User: The target is SsrA-binding protein from Actinomycetota: MSEANDRTVATNRRARHAFDLLDTWEAGLVLRGSEVKSLRDAKVQITESFGRPENGEIWLLGLHISPYSMSGGEGMGHDPDRPRKLLLHRAEIRRITERMNLEGLSLIPLRLYFKAGHAKVEIALARGRKLHDKRQALARREADREADRAMARGRRR

The starting minibinder is: EEEFSEEERAEIARMFYKLFKTAAKEIKRLAKKGSSKEILKQIKQLKKFARFSKNQYKYLISQ

Predicted structure:
Amino acid sequence: MSEANDRTVATNRRARHAFDLLDTWEAGLVLRGSEVKSLRDAKVQITESFGRPENGEIWLLGLHISPYSMSGGEGMGHDPDRPRKLLLHRAEIRRITERMNLEGLSLIPLRLYFKAGHAKVEIALARGRKLHDKRQALARREADREADRAMARGRRR
Amino acid sequence: EEEFSEEERAEIARMFYKLFKTAAKEIKRLAKKGSSKEILKQIKQLKKFARFSKNQYKYLISQ
């Protein structure tokens, strides 16, 4: 079945700028019915989320899906940021987990979409970019700000 | 090439701040569940990610 323009719900536009992206996988996303409804309305935030292996599964943390129904507001039991299980083949879970542990990699979602009616997320192994090293090489701009920041924050770093 | 505009830098800084907060929240949640060997291992991994995220945030806002 052609999935050109699968219904993209959210894209992590800054992931490539913040991380060096490596291998990617398509994973299913375990959702409750109300969460599916919220996703169809694009009531989701993906850029503050990451994947974490736990007990032979991989979980997506920090994925914010607005609640479909709130019983009186600030009740417990409806955490829009609850951890959500990714659906991956067992071998994929092992491979991802092993690489994260051996290479110190992170797991970052790139895109959330519907494919043939099912919620999917594209996830990537990611190496943190060492922005500190790059910025020190660009010290000219740092010099302009260093005077102001040193006076304000002279005890840091 | 690797240079960020001021707007891009601010967006990436916000991303790392939120990643740090998400990891910190999960660490607190796990700590309340107990101190089994598995939980402590998970907290250790989350602390590494949280530290990385916070350091990136702090670097970006110091510009």
């Amino acid at each position: 079945m052609s999935e050109a323009n699968d219904r993209t719900v959210a894209t992590n536009r800054r992931a490539r700028h913040a991380f060096d992206l490596l291998d990617t996988w398509e994973a299913g996303l375990v959702l409750r019915g109300s969460e599916v409804k919220s996703l169809r309305d694009a009531k989701v935030q993906i850029t503050e989320s990451f994947g974490r292996p736990e007990n032979g599964e991989i979980w997506l943390l920090g994925l914010h899906i607005s609640p479909y129904s709130m019983s009186g507001g600030e009740g417990m039991g409806h955490d829009p940021d609850r951890p959500r299980k990714l659906l991956l083949h067992r071998a994929e879970i092992r491979r991802i987990t092993e690489r994260m542990n051996l290479e110190g990699l992170s797991l970052i979602p790139l895109r959330l979409y519907f494919k043939a009616g099912h919620a999917k997320v594209e996830i990537a192994l990611a190496r943190g970019r060492k922005l500190h090293d790059k910025r020190q090489a660009l010290a000219r701009r740092e010099a302009d700000r260093e005077a102001d920041r040193a006076m304000a924050r002279g005890r840091r770093r | 090439e690797e240079e960020f505009s001021e707007e891009e830098r601010a967006e990436i800084a916000r991303m790392f701040y939120k990643l740090f907060k998400t990891a910190a929240k999960e660490i607190k949640r796990l700590a309340k569940k107990g101190s089994s060997k598995e939980i402590l291992k998970q907290i250790k991994q989350l602390k590494k990610f949280a530290r990385f995220s916070k350091n990136q945030y702090k670097y970006l806002i110091s510009q």

Where do they meet?

Model: Two binder helices lie across the target's strand residues Phe19, Phe50 and Arg52, flanked by Arg14, Glu48 and the stretch from Gly128 to Arg135. All structures and outcomes here are computed, with no experimental support. Each candidate is compared with the reference, the best design so far.

User: What do the binder mutations Arg9Ile and Gln56Met do?

Model: Predicted binding is weaker. In helix 2, Gln56 hydrogen-bonds to the backbone of target Arg129, while methionine only grazes that residue, a plausible cost. Position 9 in helix 1 contributes little either way.

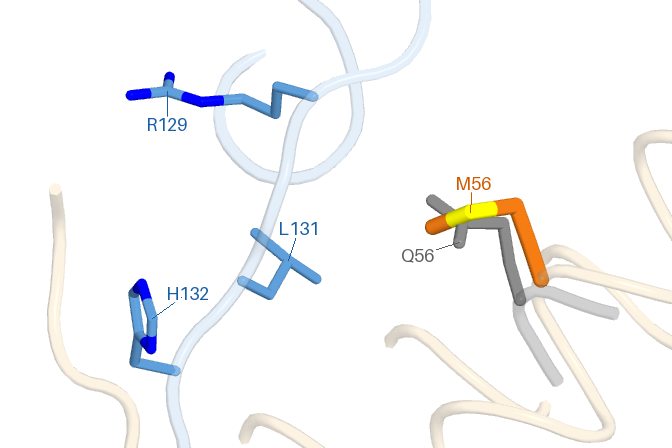
Gln56Met near target Arg129, Leu131 and His132, with the old side chain gray, the new one orange and target residues blue. The close-ups each come from a single predicted structure, whose polar contacts are dashed; the text counts only contacts that most of the models share.

User: And Arg9Ser with Leu60Ala?

Model: The pair is predicted to be tolerated, leaving the reference in place. Position 9 still has no lasting contact. In helix 2, alanine gives up most of Leu60's packing on target Leu131, suggesting that contact is dispensable.

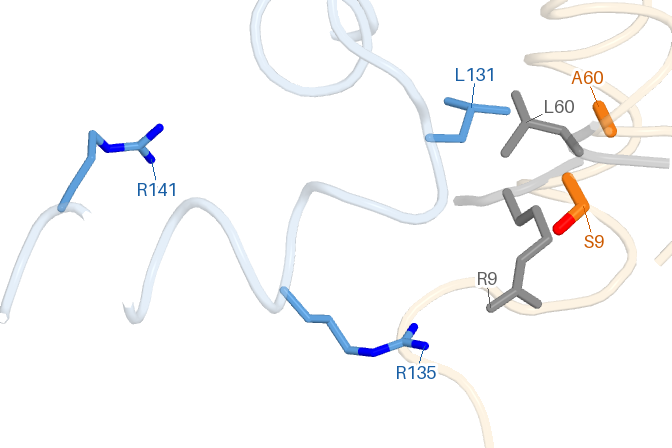
Leu60Ala and Arg9Ser with target Leu131, Arg135 and Arg141.

User: What about Ala23Glu and Lys25His in helix 1?

Model: Predicted binding is far weaker, with no reliable pose. Ala23 rests against target Phe50, where a larger, charged side chain probably fits badly. Lys25 only brushes target Asp81, though neither mutation is isolated.

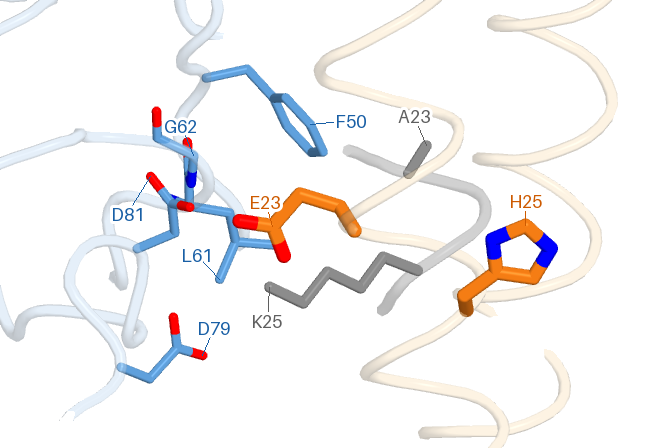
Ala23Glu and Lys25His laid onto the reference pose, near target Phe50, Leu61 and Asp81.

User: How do Glu2Gln and Glu26Leu fare?

Model: The modelled interaction gets much weaker. Leucine keeps Glu26's contact from helix 1 to target Leu61 but loses the salt bridge to target Arg52, and the binder shifts. That loss seems the likelier cause, since Glu2 in the opening loop hardly reaches the target.

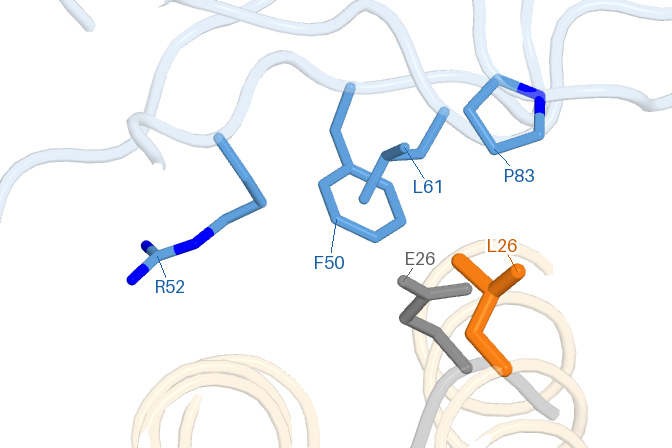
Glu26Leu beside target Phe50, Arg52 and Leu61.

User: Suppose Glu26Arg comes with Gln42Tyr?

Model: This candidate is a much poorer predicted binder, without a trustworthy pose. Both Glu26 and helix 2's Gln42 make polar contacts with target Arg52. Arginine may repel it, and tyrosine may crowd it.

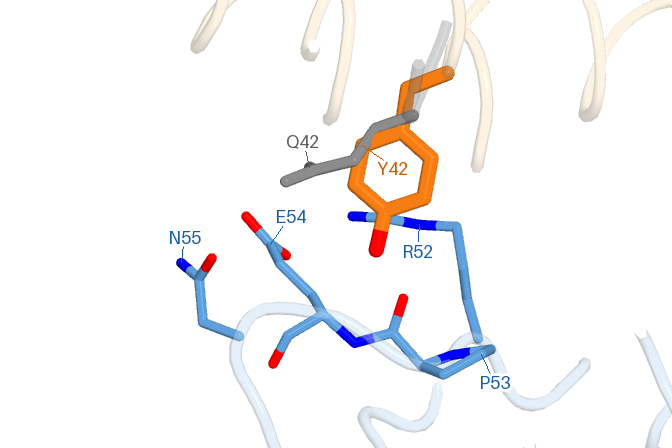
Gln42Tyr laid onto the reference pose, near target Arg52 and Glu54.

User: What happens with Glu3Asp and Phe49Met?

Model: They are predicted to diminish binding. Phe49 in helix 2 touches target Phe50 and Ser106, but methionine keeps only Phe50, so a broad ring may fill this space better. Loop position 3 loses only glancing contacts.

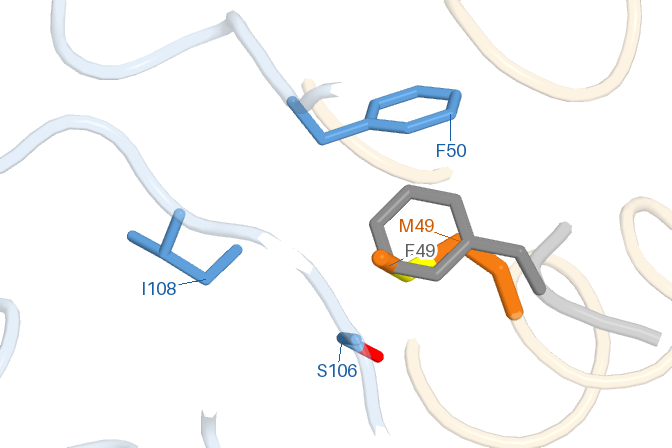
Phe49Met with target Phe50, Ser106 and Ile108.

User: And Thr22Ile with Tyr59Arg?

Model: Predicted binding is essentially unchanged, so the reference stays. In helix 1, isoleucine preserves packing on target Phe50, Leu61 and Gly62 but loses a hydrogen bond to the Glu48 backbone. In helix 2, arginine loses Tyr59's packing on target Leu131 and His132. The contacts don't explain why this costs so little.

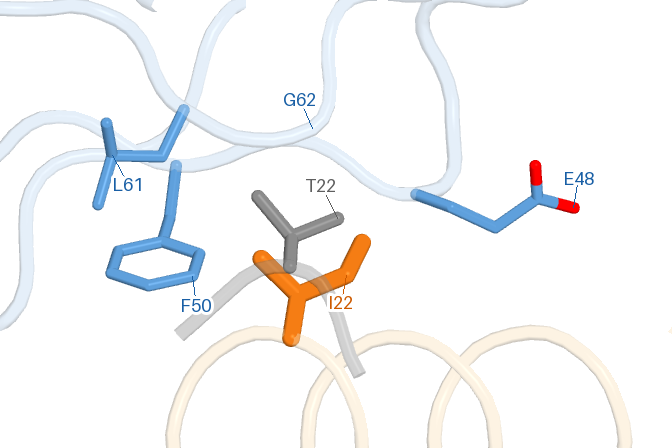
Thr22Ile among target Glu48, Phe50, Leu61 and Gly62.

User: What follows from Phe4Glu and Leu19Glu?

Model: The pair is predicted to be severely damaging, and no dependable pose emerges. Leu19 in helix 1 nestles against target Phe19, Glu48, Ser49 and Phe50, while loop residue Phe4 covers target His17 and Leu131. Placing charges on these largely nonpolar patches is probably costly.

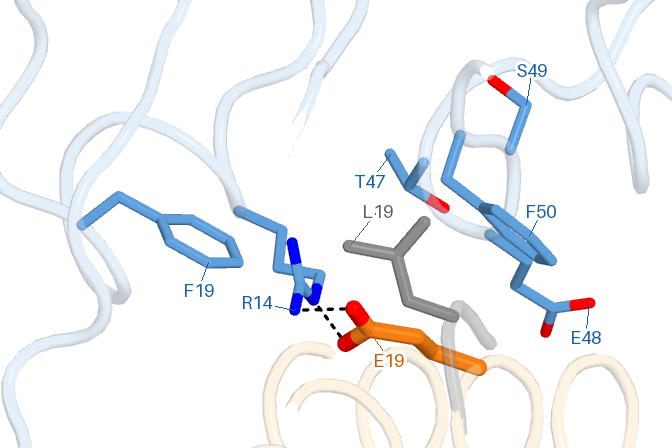
Leu19Glu near target Phe19, Glu48, Ser49 and Phe50.

User: How about Ser62Tyr and Gln63Trp at the C-terminus?

Model: Predicted binding is much weaker, with the pose left uncertain. Ser62 has no persistent contact and Gln63 only skims target Arg135, so the old contacts don't account for this.

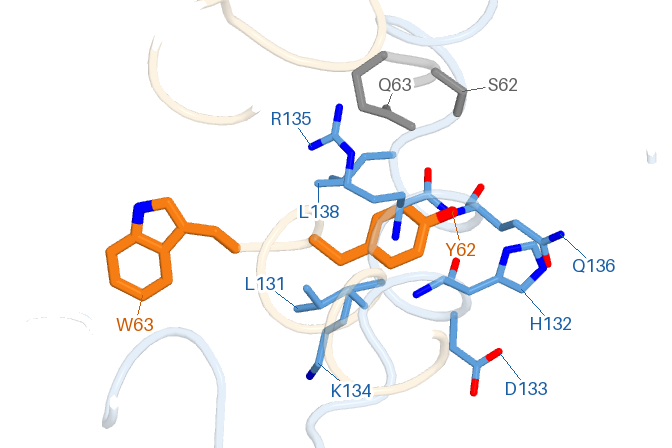
Gln63Trp and Ser62Tyr laid onto the reference pose, near target His132 and Arg135.

User: What do Leu19Phe and Gln56Asp do?

Model: They are predicted to boost binding, and this candidate becomes the reference. Binder Phe19 keeps leucine's partners, perhaps covering the aromatic patch more fully. Asp56 trades the bond to target Arg129 for hydrogen bonds to His132 and the Leu131 backbone. Binder Arg14 also gains a salt bridge to target Glu48. Neither mutation can be credited alone.

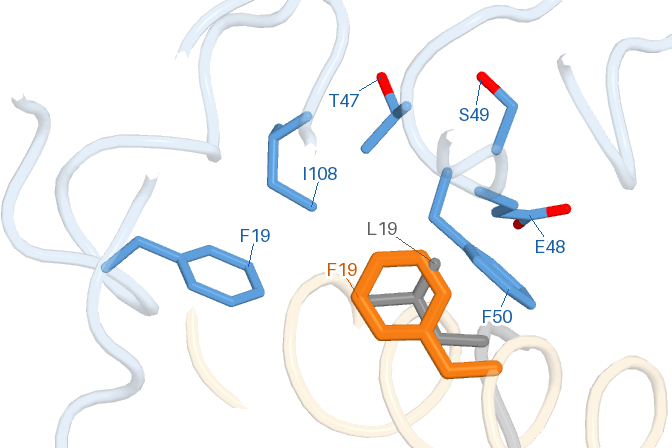
Leu19Phe against target Phe19, Glu48, Ser49 and Phe50.

User: From there, what about Phe19Gly and Leu46Thr?

Model: The modelled interaction gets far weaker, with no credible pose. Glycine removes the ring lying on target Phe19 and Phe50 and may loosen helix 1. Threonine shortens a helix 2 side chain that leans on target Arg52.

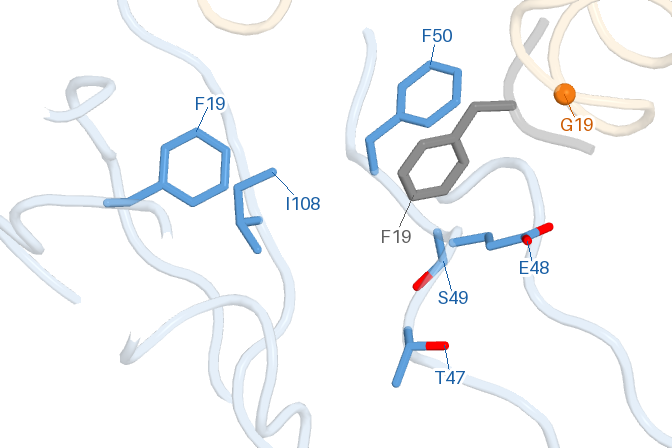
Phe19Gly near target Phe19, Phe50 and Ile108.

User: And Glu11Val with Gln42Glu?

Model: This is a poorer predicted binder. Valine in helix 1 gives up Glu11's salt bridge to target Arg14. Glu42 turns a hydrogen bond with target Arg52 into a salt bridge, but sits near target Glu54, where repulsion may offset the gain.

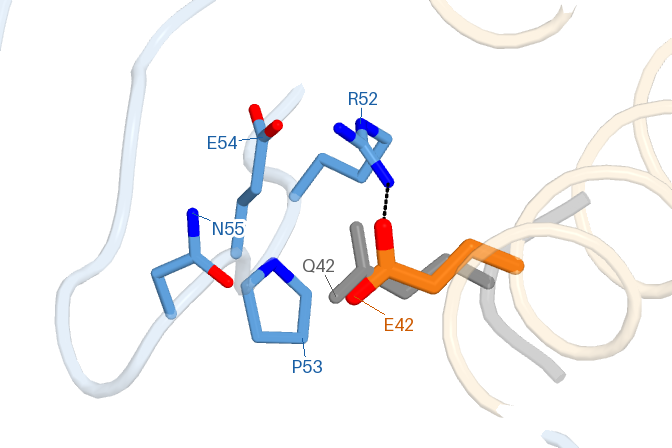
Gln42Glu beside target Arg52 and Glu54.

User: How do Phe19Ser and Phe52Tyr turn out?

Model: They are predicted to diminish binding sharply, leaving no reliable pose. Small, polar serine presumably cannot cover the aromatic patch. Phe52 in helix 2 contacts target Phe19 and Gly128, where an added hydroxyl might also fit poorly.

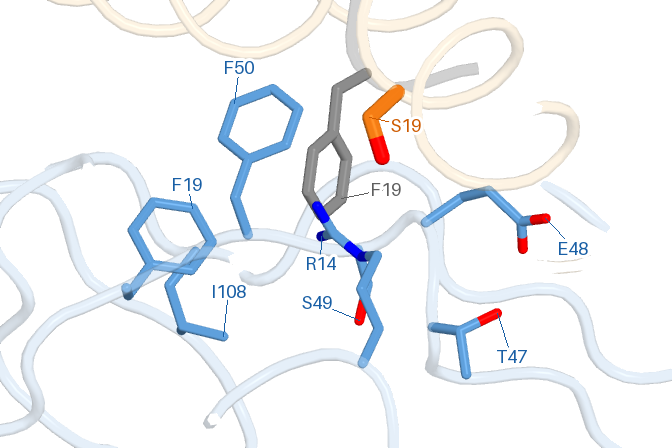
Phe19Ser near target Phe19, Glu48 and Phe50.

User: What about Ile12Leu and Gln45Asn?

Model: Predicted binding is stronger, making this the new reference. Leu12 in helix 1 still rests on target Arg14 and His17, and Asn45 in helix 2 still hydrogen-bonds to target Asn101. Binder Leu46 regains contact with target Phe50. A subtly better fit is possible, but the contacts give no clear explanation.

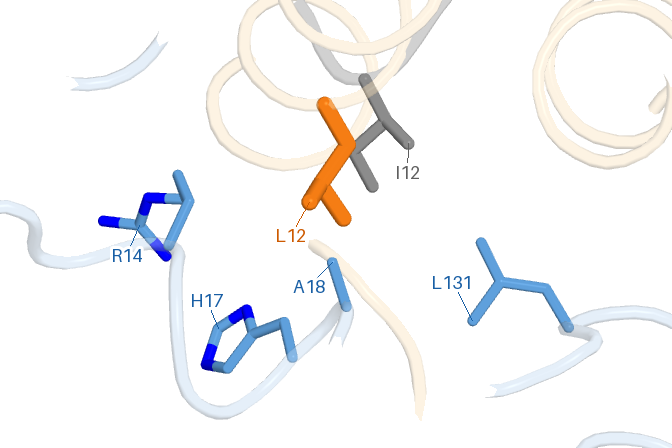
Ile12Leu beside target Arg14 and His17.

User: And Phe16Leu with Tyr59Glu?

Model: This candidate is a far poorer predicted binder, lacking a dependable pose. Phe16 in helix 1 lies on target Ala18. Tyr59 contacts target Leu131 and His132 and now hydrogen-bonds to Arg135. Either lost ring could matter, though Tyr59Arg is tolerated in an earlier pairing.

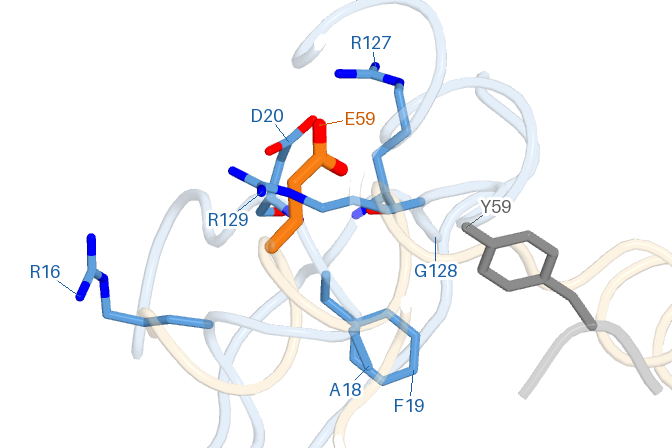
Tyr59Glu laid onto the reference pose, with target Phe19, Arg127 and Arg129.

User: What do Phe16Met and Arg29Asp do?

Model: The modelled interaction gets much weaker, and the pose is again unresolved. Arg29 in helix 1 has no regular target contact, which points tentatively to losing Phe16's ring over target Ala18. The charge reversal could also disturb the binder itself.

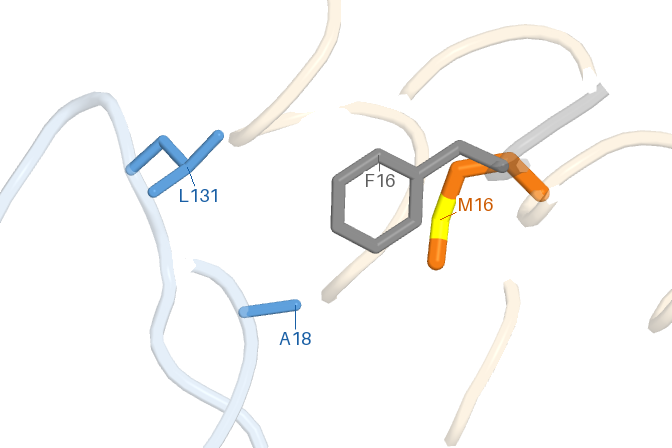
Phe16Met laid onto the reference pose, near target Ala18 and Leu131.

User: Which design comes out best?

Model: The one carrying Ile12Leu, Leu19Phe, Gln45Asn and Gln56Asp is a far better predicted binder than the start, with a confidently modelled interface: EEEFSEEERAELARMFYKFFKTAAKEIKRLAKKGSSKEILKQIKNLKKFARFSKNDYKYLISQ

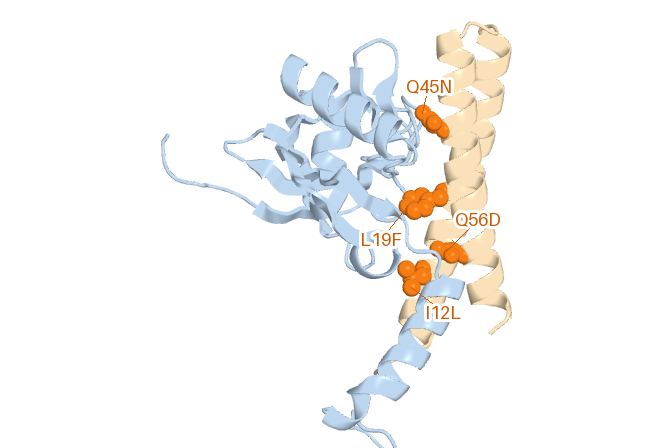
The final complex, with the target pale blue, the binder pale orange and the changed side chains as orange spheres.

User: So what does this target want from a binder?

Model: The predictions favor a nonpolar center, with binder phenylalanines at 16, 19, 49 and 52 over target Ala18, Phe19 and Phe50, supported by Leu12 and Leu46. Around it, they favor matched polar partners: binder Glu11 for target Arg14, Glu26 and Gln42 for target Arg52, Asn45 for target Asn101, and Asp56 for the backbone of target Leu131. Binder positions 9, 22, 59 and 60 accept some substitutions.

They disfavor small or charged residues at binder position 19, glutamate at 23, losing the acid at 26, replacing the rings at 16 or 49, and bulky aromatics at the C-terminus. Because the mutations come in pairs, each single-position preference remains an inference.